# Binder substitutions against a bacterial SRPBCC family protein

The target was an SRPBCC family protein from bacteria.

Target sequence: MADDTFVVERRTSIASPAAAVFAELVDFRRWEAWSPWEGIDPSLRRTYSGPDSGVGAAYAWEGNRKVGSGRMEITGVETDAAVDIRIDFLKPFKATNQVRIALTPAGDSTAVTWTMTGRKTLITKIMGVFMSMDKMIGKDFEKGLAQLKSLVEAGV

Starting minibinder sequence: SMSKEERIAKALAKLLRQLTDQMEMTKARIPHISKVPSPEEQRLIKKFTKLQKEFREIIKILEN

Predicted structure:
């Protein structure tokens, strides 16, 4: 097991086929409808590059102090089953994390697992004295998964 | 050229500035994520506000 890494993971069940969930994940423009980070900075600058969806699709944000700046890129896709994403944070400090959102059919529903892994930085170790990464990022994931669930289930 | 002490001071000021900015981000995200912040979250917001103030004072010392 890595001795200087972290893992944050949350799950939900969405009453919809995996393909419907996958369609929301593979295109970063669709994330605006469910992302837990959407709406914090009304003046956020967004840049989309690469393909519209799938491997190489990329999204960059530049915001105020409340959201900082960074970039996401889809690095892997398993059709209807998973999306792998590299996230590069730039401000307030540089960090690179890996994200996987995995979809597992379960009857008429889809189990969705959102996992982030990365290396602990000096900043995240110090912040951890006050609040764990699991609590801080996990709440974001719980909100995002709840919004994704509502979005997809309403579209059925 | 910069002395060793000057290099250490600049690195520490950068670290404190990054922590101050991360605390600002966390304080902004709490009410966005939690419609009604918990008592624990409210205490964290207050603690971060105080720490940010202290860090800014230390940064002034390190950069002057």
């Amino acid at each position: 097991m890595a001795d200087d890494t972290f893992v944050v993971e949350r799950r939900t069940s969405i009453a919809s086929p995996a393909a419907a969930v996958f369609a929301e994940l593979v295109d970063f423009r669709r994330w605006e409808a469910w992302s837990p980070w959407e709406g914090i900075d009304p003046s956020l600058r967004r840049t989309y590059s690469g393909p519209d969806s799938g491997v190489g699709a990329a999204y960059a944000w530049e915001g105020n102090r409340k959201v900082g700046s960074g970039r996401m890129e889809i690095t892997g896709v398993e059709t209807d089953a998973a999306v792998d994403i590299r996230i590069d944070f730039l401000k307030p400090f540089k960090a690179t994390n890996q994200v996987r959102i995995a979809l597992t059919p379960a009857g008429d529903s889809t189990a969705v697992t959102w996992t982030m892994t990365g290396r602990k930085t000096l900043i995240t170790k110090i912040m951890g004295v006050f609040m764990s990464m699991d609590k801080m990022i996990g709440k974001d994931f719980e909100k995002g998964l709840a919004q994704l669930k509502s979005l997809v289930e309403a579209g059925v | 050229s910069m002395s060793k002490e000057e290099r250490i001071a600049k690195a520490l000021a950068k670290l404190l500035r990054q922590l101050t900015d991360q605390m600002e981000m966390t304080k902004a995200r709490i009410p966005h994520i939690s419609k009604v912040p918990s008592p624990e979250e409210q205490r964290l917001i207050k603690k971060f506000t105080k720490l940010q103030k202290e860090f800014r004072e230390i940064i002034k010392i390190l950069e002057n």

All structures and binding effects described here were predicted by computation, and none was measured.

## 1. L15F, A28Q and R29H

In the binder's first helix, L15 lay against target L122, I123 and I126, A28 touched target K66, and R29 formed a salt bridge with target D140. The calculation disfavored this candidate. F15 and Q28 kept the old partners, but H29 met target I40 instead of D140. Losing the charge pair was a plausible cause.

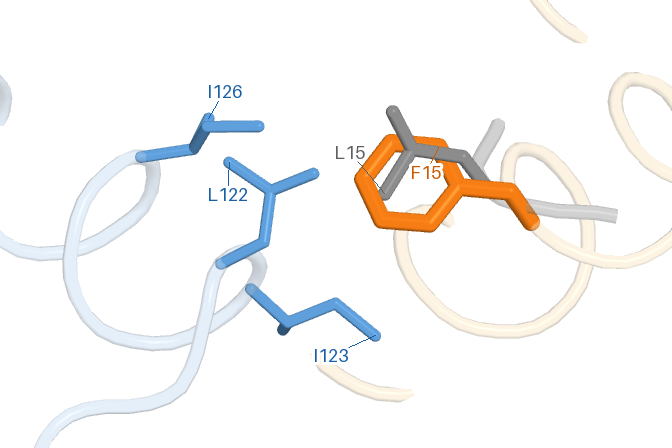
L15F beside target L122, I123 and I126, with the old side chain gray, the new one orange and target residues blue. Here and below, any dashes link polar atoms that lie close in one sampled model; the discussion ignores those that don't recur across predictions.

## 2. E24L and M25K

Also in the first helix, binder E24 grazed target R65, while M25 rested on target K66, V67 and P92. A large loss was predicted, with no reliable binding pose. Both substitutions made the binder more positive near target R65 and K66, so repulsion may have contributed.

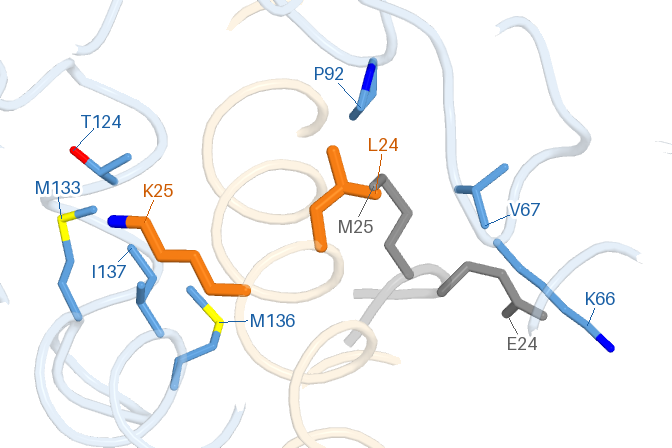
M25K and E24L overlaid on the parent pose, with target residues including K66, V67 and P92.

## 3. R29L and I33A

Binder R29 paired with target D140, and I33, at the end of the first helix, contacted target P36, K139, D140 and K143. Affinity was expected to fall sharply, and the binder could not be placed with confidence. Removing a charge and a bulky side chain together probably left this end poorly anchored.

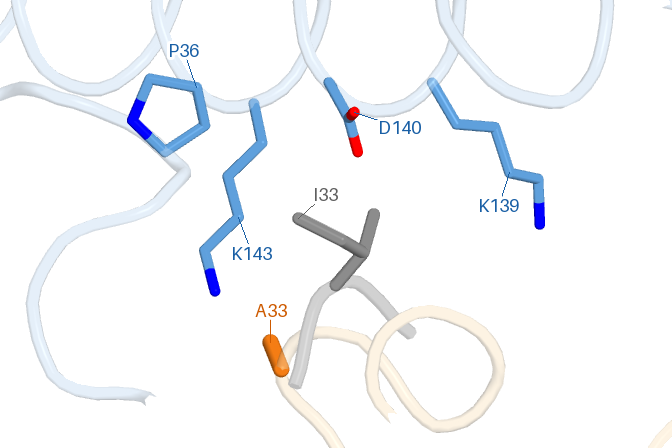
I33A overlaid on the parent pose, beside target P36, K139, D140 and K143.

## 4. M25Y and I33R

Binder M25 touched target K66, V67 and P92, and I33 sat between target P36 and the helix bearing K139, D140 and K143. Predicted affinity hardly changed, and the parent sequence was retained. Y25 kept only V67, while R33 leaned on K139 and formed a salt bridge with D140. The new pairing may have offset reduced packing.

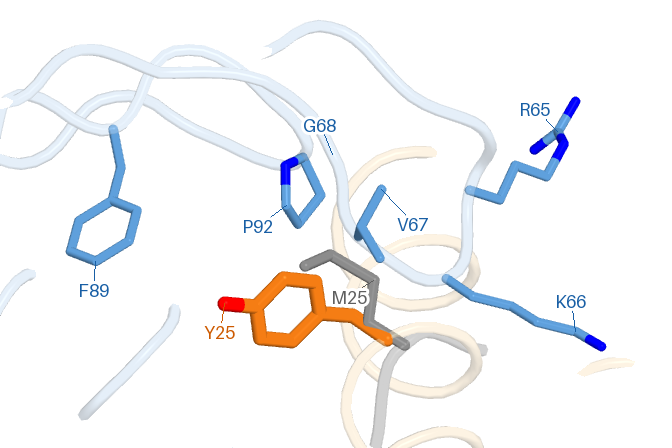
M25Y among target R65, K66, V67 and P92.

## 5. I33M, E40K and F48W

Binder I33 contacted target P36, K139, D140 and K143. In the second helix, E40 brushed target K135, and F48 lay on target M127 and F130. This candidate was strongly disfavored by the calculation and yielded no dependable pose. Tryptophan may have crowded the hydrophobic patch, and K40 may have repelled K135.

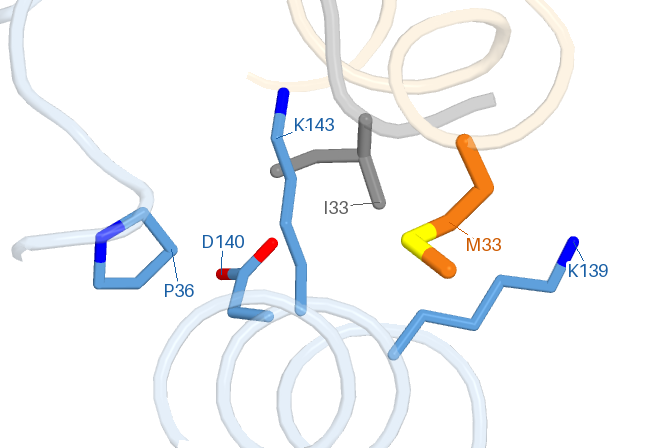
I33M overlaid on the parent pose, near target P36, K139, D140 and K143.

## 6. M23D, E40K and F48L

Binder M23, in the first helix, shared target M127 with F48, which also met target F130; E40 lay at the edge of target K135. The result was a large predicted loss, with the binder's position unresolved. Aspartate beside a nonpolar surface would be costly to strip of water, and leucine offers less area than phenylalanine, though neither effect was isolated.

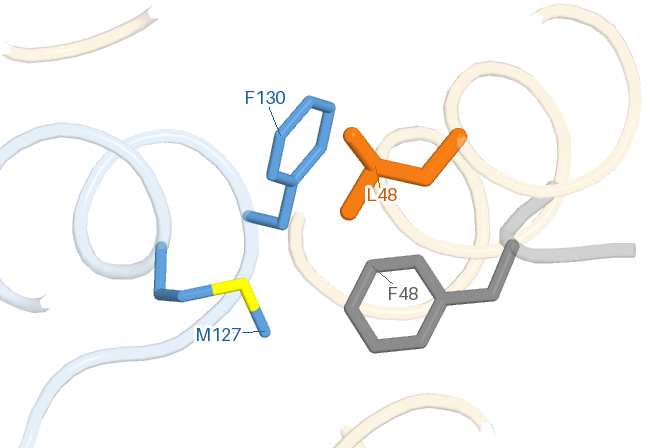
F48L overlaid on the parent pose, facing target M127 and F130.

## 7. M25I and S34N

Binder M25 rested on target K66, V67 and P92, while S34, in the loop between the helices, skimmed target K139. The calculation was essentially indifferent to the pair, so neither was kept. I25 preserved methionine's partners and N34 remained peripheral, suggesting that another sizable hydrophobic residue could serve at position 25.

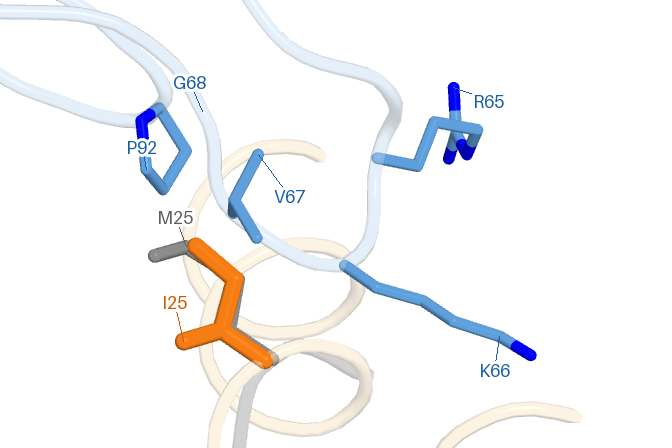
M25I beside target K66, V67 and P92.

## 8. M25V, A28S and R29M

Binder M25 and A28 both touched target K66, with M25 extending to V67 and P92, and R29 paired with target D140. These substitutions were expected to reduce affinity greatly, and no convincing complex emerged. Methionine could not supply the salt bridge, and valine may have been too short to cover the target loops.

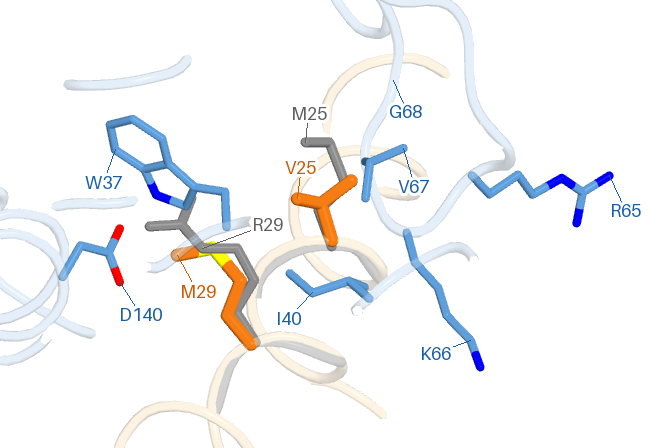
M25V and R29M overlaid on the parent pose, near target K66, V67 and D140.

## 9. Q18F, T26L and L51A

In the first helix, binder Q18 hydrogen-bonded to the target P92 backbone and touched F93 and I123, while T26 grazed target M127 and M136. L51, in the second helix, met target F130. A loss was predicted. F18 contacted P92, F93 and I123 without the hydrogen bond, L26 reached M136, and A51 still touched F130. Binder K14 took up bonding to P92, but L15, D21 and Q22 lost contacts, suggesting a less suitable seating of the helix.

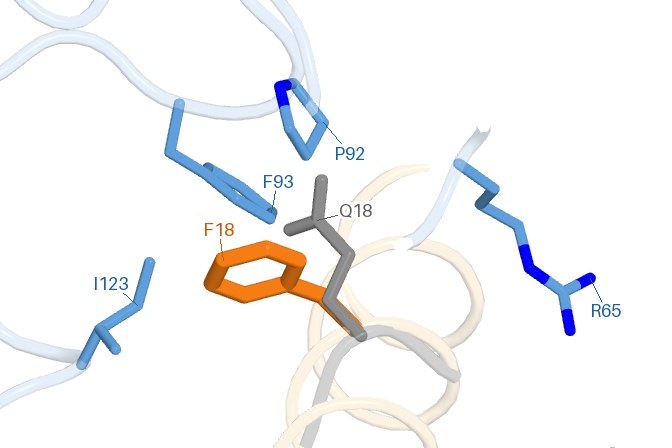
Q18F near target P92, F93 and I123, with the old binder overlaid on the new pose.

## 10. M25I and F48V

Binder M25 lay on target K66, V67 and P92, and F48 on target M127 and F130. The calculation heavily disfavored this candidate and found no trustworthy pose. Because M25I had been tolerated in candidate 7, F48V was the likelier cause, presumably because valine could not fill the space left by the ring.

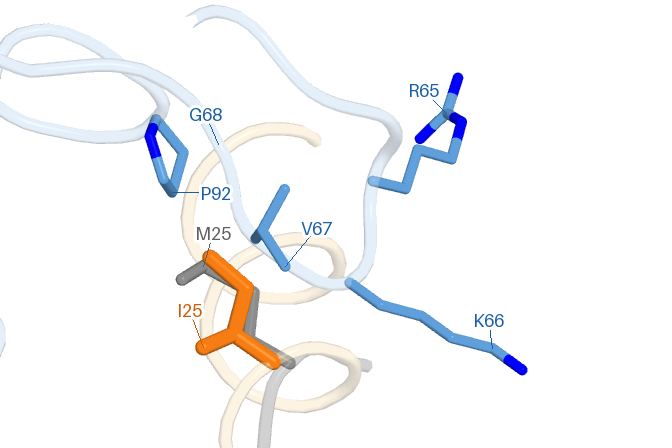
M25I near target K66, V67 and P92.

## 11. S34T, K35R and F48Y

In the binder's loop, S34 lightly met target K139 and K35 had no stable partner; F48 contacted target M127 and F130. Predicted affinity dropped steeply, and the pose became uncertain. The loop substitutions were conservative, so suspicion fell on tyrosine's hydroxyl group in a nonpolar site. The poor results with tryptophan, leucine and valine also suggested a close fit to phenylalanine.

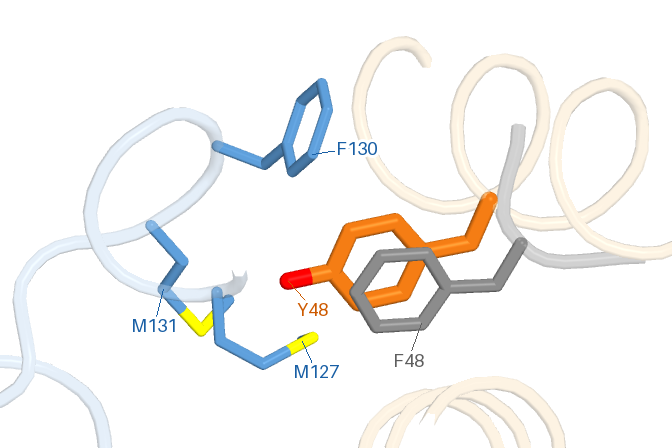
F48Y facing target M127, F130 and M131.

## 12. L19V and A28Q

Binder L19, in the first helix, nestled against target I123, I126 and M127, and A28 touched target K66. A severe loss was predicted, without a credible pose. Valine has less reach and suits a helix less well than leucine. However, A28Q had also appeared in disfavored candidate 1 and could have shared responsibility.

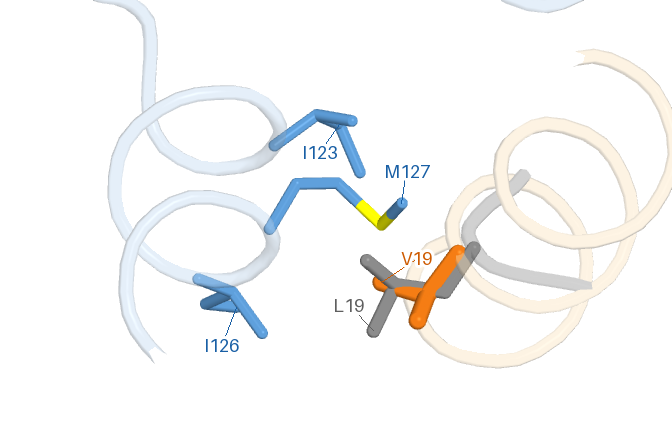
L19V overlaid on the parent pose, against target I123, I126 and M127.

## 13. Q18H, M25H and R29K

Binder Q18 bonded to the target P92 backbone, M25 touched target K66, V67 and P92, and R29 paired with target D140. The candidate was expected to bind far more weakly, and its placement was unreliable. Lysine's positive charge did not suffice in this combination. Arginine's geometry may have mattered, or the histidines may have disrupted contacts around P92.

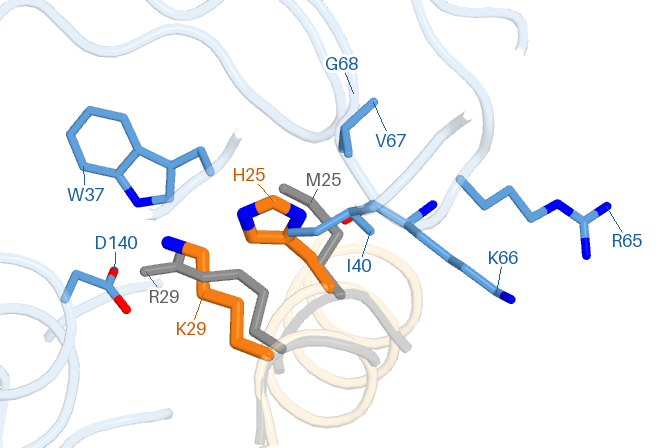
M25H and R29K overlaid on the parent pose, near target K66, V67 and D140.

## 14. D21N and K47R

Binder D21, in the first helix, touched target P92, and K47, in the second, lay along target F130. Neither a gain nor a loss was predicted, and the parent sequence stood. Both new residues kept those partners. N21 added a hydrogen bond to target R65 and binder M23 reached F130, but Q18 lost its bond to P92, perhaps cancelling any benefit.

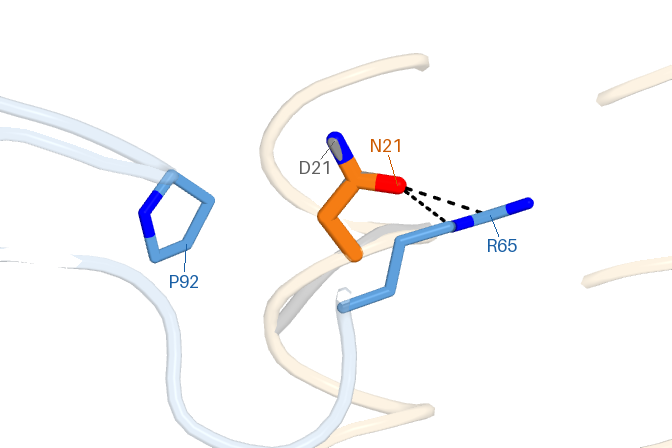
D21N beside target R65 and P92.

## 15. E24R, R29M and K47Y

Binder E24 brushed target R65, R29 paired with target D140, and K47 rested on target F130. The calculation strongly disfavored the combination, leaving no well-defined pose. R29M again removed the salt bridge, and R24 may have added repulsion from R65.

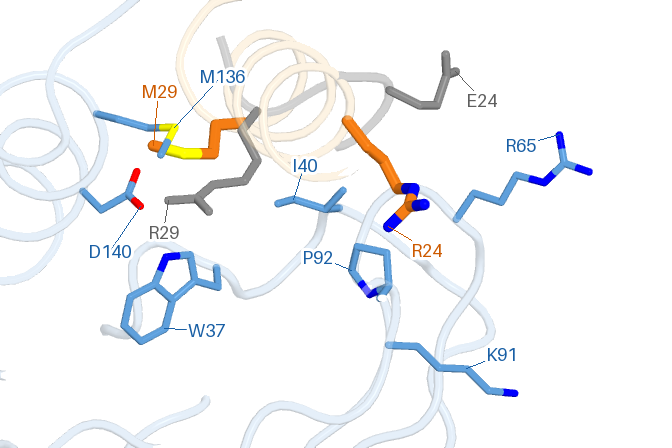
R29M and E24R overlaid on the parent pose, with target residues including I40, R65 and D140.

## 16. L15F, D21E and E24K

Binder L15 contacted target L122, I123 and I126, D21 touched target P92, and E24 grazed target R65. The predicted loss was large. F15 kept leucine's partners and E21 even gained a salt bridge with R65, while K24 had no persistent contact and binder Q18 left target F93. These changes did not explain so large a loss, although every candidate removing the acid at position 24 had fared poorly.

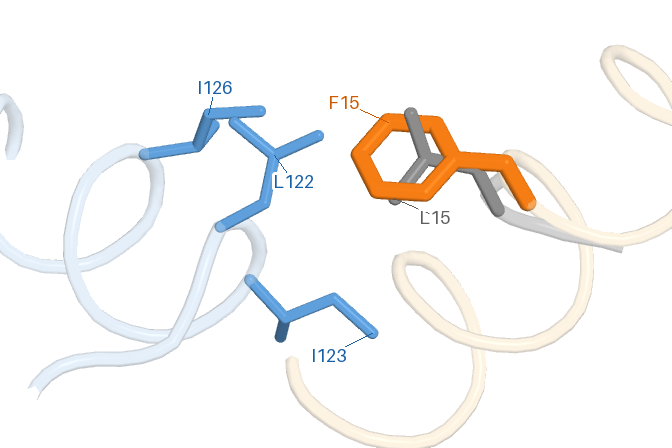
L15F against target L122, I123 and I126.

## 17. I33M, L44I and K47E

Binder I33 contacted target P36, K139, D140 and K143. In the second helix, L44 lay on target F130 and M131, and K47 on F130. This candidate was favored by the calculation and became the parent sequence. M33 kept all of isoleucine's partners except K139, I44 and E47 made only glancing contacts, and binder T26 reached target M136. The contacts did not account for the gain, but a more negative binder may have suited the nearby target lysines.

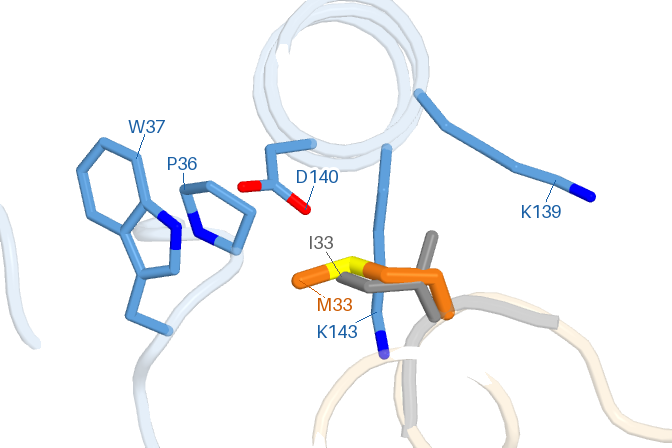
I33M among target P36, W37, K139, D140 and K143.

## 18. M33I and S38D

In the new parent sequence, M33 touched target P36, D140 and K143, while loop residue S38 had no lasting target contact. The pair was expected to enhance affinity and was carried forward. I33 recovered K139, and D38 formed salt bridges with target K135 and K139. Binder E40 and E41 settled against those lysines, and R43 hydrogen-bonded to the target F130 backbone, although T26 and S34 lost contacts. Charge complementarity probably helped, but the restored isoleucine may also have contributed.

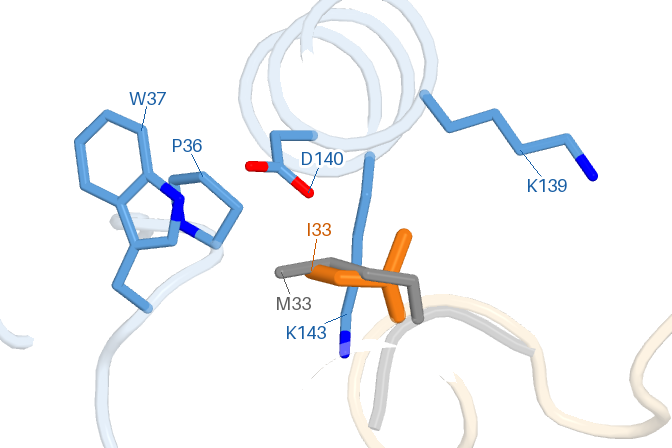
M33I beside target P36, W37, K139, D140 and K143.

## 19. E41D and E47K

In the second helix, binder E41 both lay against target K139 and formed a salt bridge with it, while E47 skimmed target F130. The calculation predicted a loss, so the parent sequence was kept. D41 retained the salt bridge without the packing, and K47 rested on F130. Binder I33 lost target P36, D38 lost target K135, and R43 lost its hydrogen bond. The shorter acid, the added positive charge, or both may have unsettled this region.

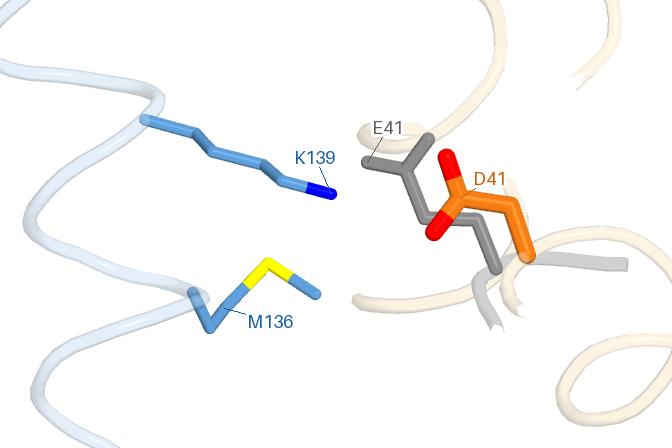
E41D near target M136 and K139.

## The final design and the target's preferences

Candidate 18 was the best overall, with a confidently modelled interface and a large predicted gain over the start. It carried S38D, L44I and K47E, position 33 having returned to isoleucine.

Final sequence: SMSKEERIAKALAKLLRQLTDQMEMTKARIPHISKVPDPEEQRIIKEFTKLQKEFREIIKILEN

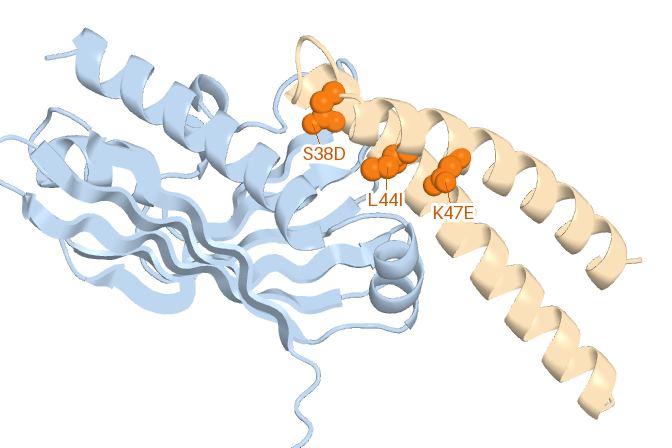
The final complex, with the target pale blue, the binder pale orange and side chains differing from the start as orange spheres.

The predictions favored a hydrophobic face of binder L15, L19, M23, I44, F48 and L51 over the target's nonpolar surface from L122 to M136. Phenylalanine appeared particularly important at position 48. Position 25 tolerated methionine, isoleucine or tyrosine, and position 33 accepted isoleucine, methionine or arginine.

Around this face, the favored designs kept binder Q18 and H32 hydrogen-bonded to target backbone, and R29 paired with target D140. Acidic binder residues D38, E40 and E41 complemented target K135 and K139, and glutamate at position 47 accompanied the gains.

The predictions argued against replacing binder R29 or F48, shortening L19, burying a charge at position 23, or putting basic residues at positions 24 and 40. Because substitutions always came in combination, these preferences remained inferences, best supported where several candidates agreed.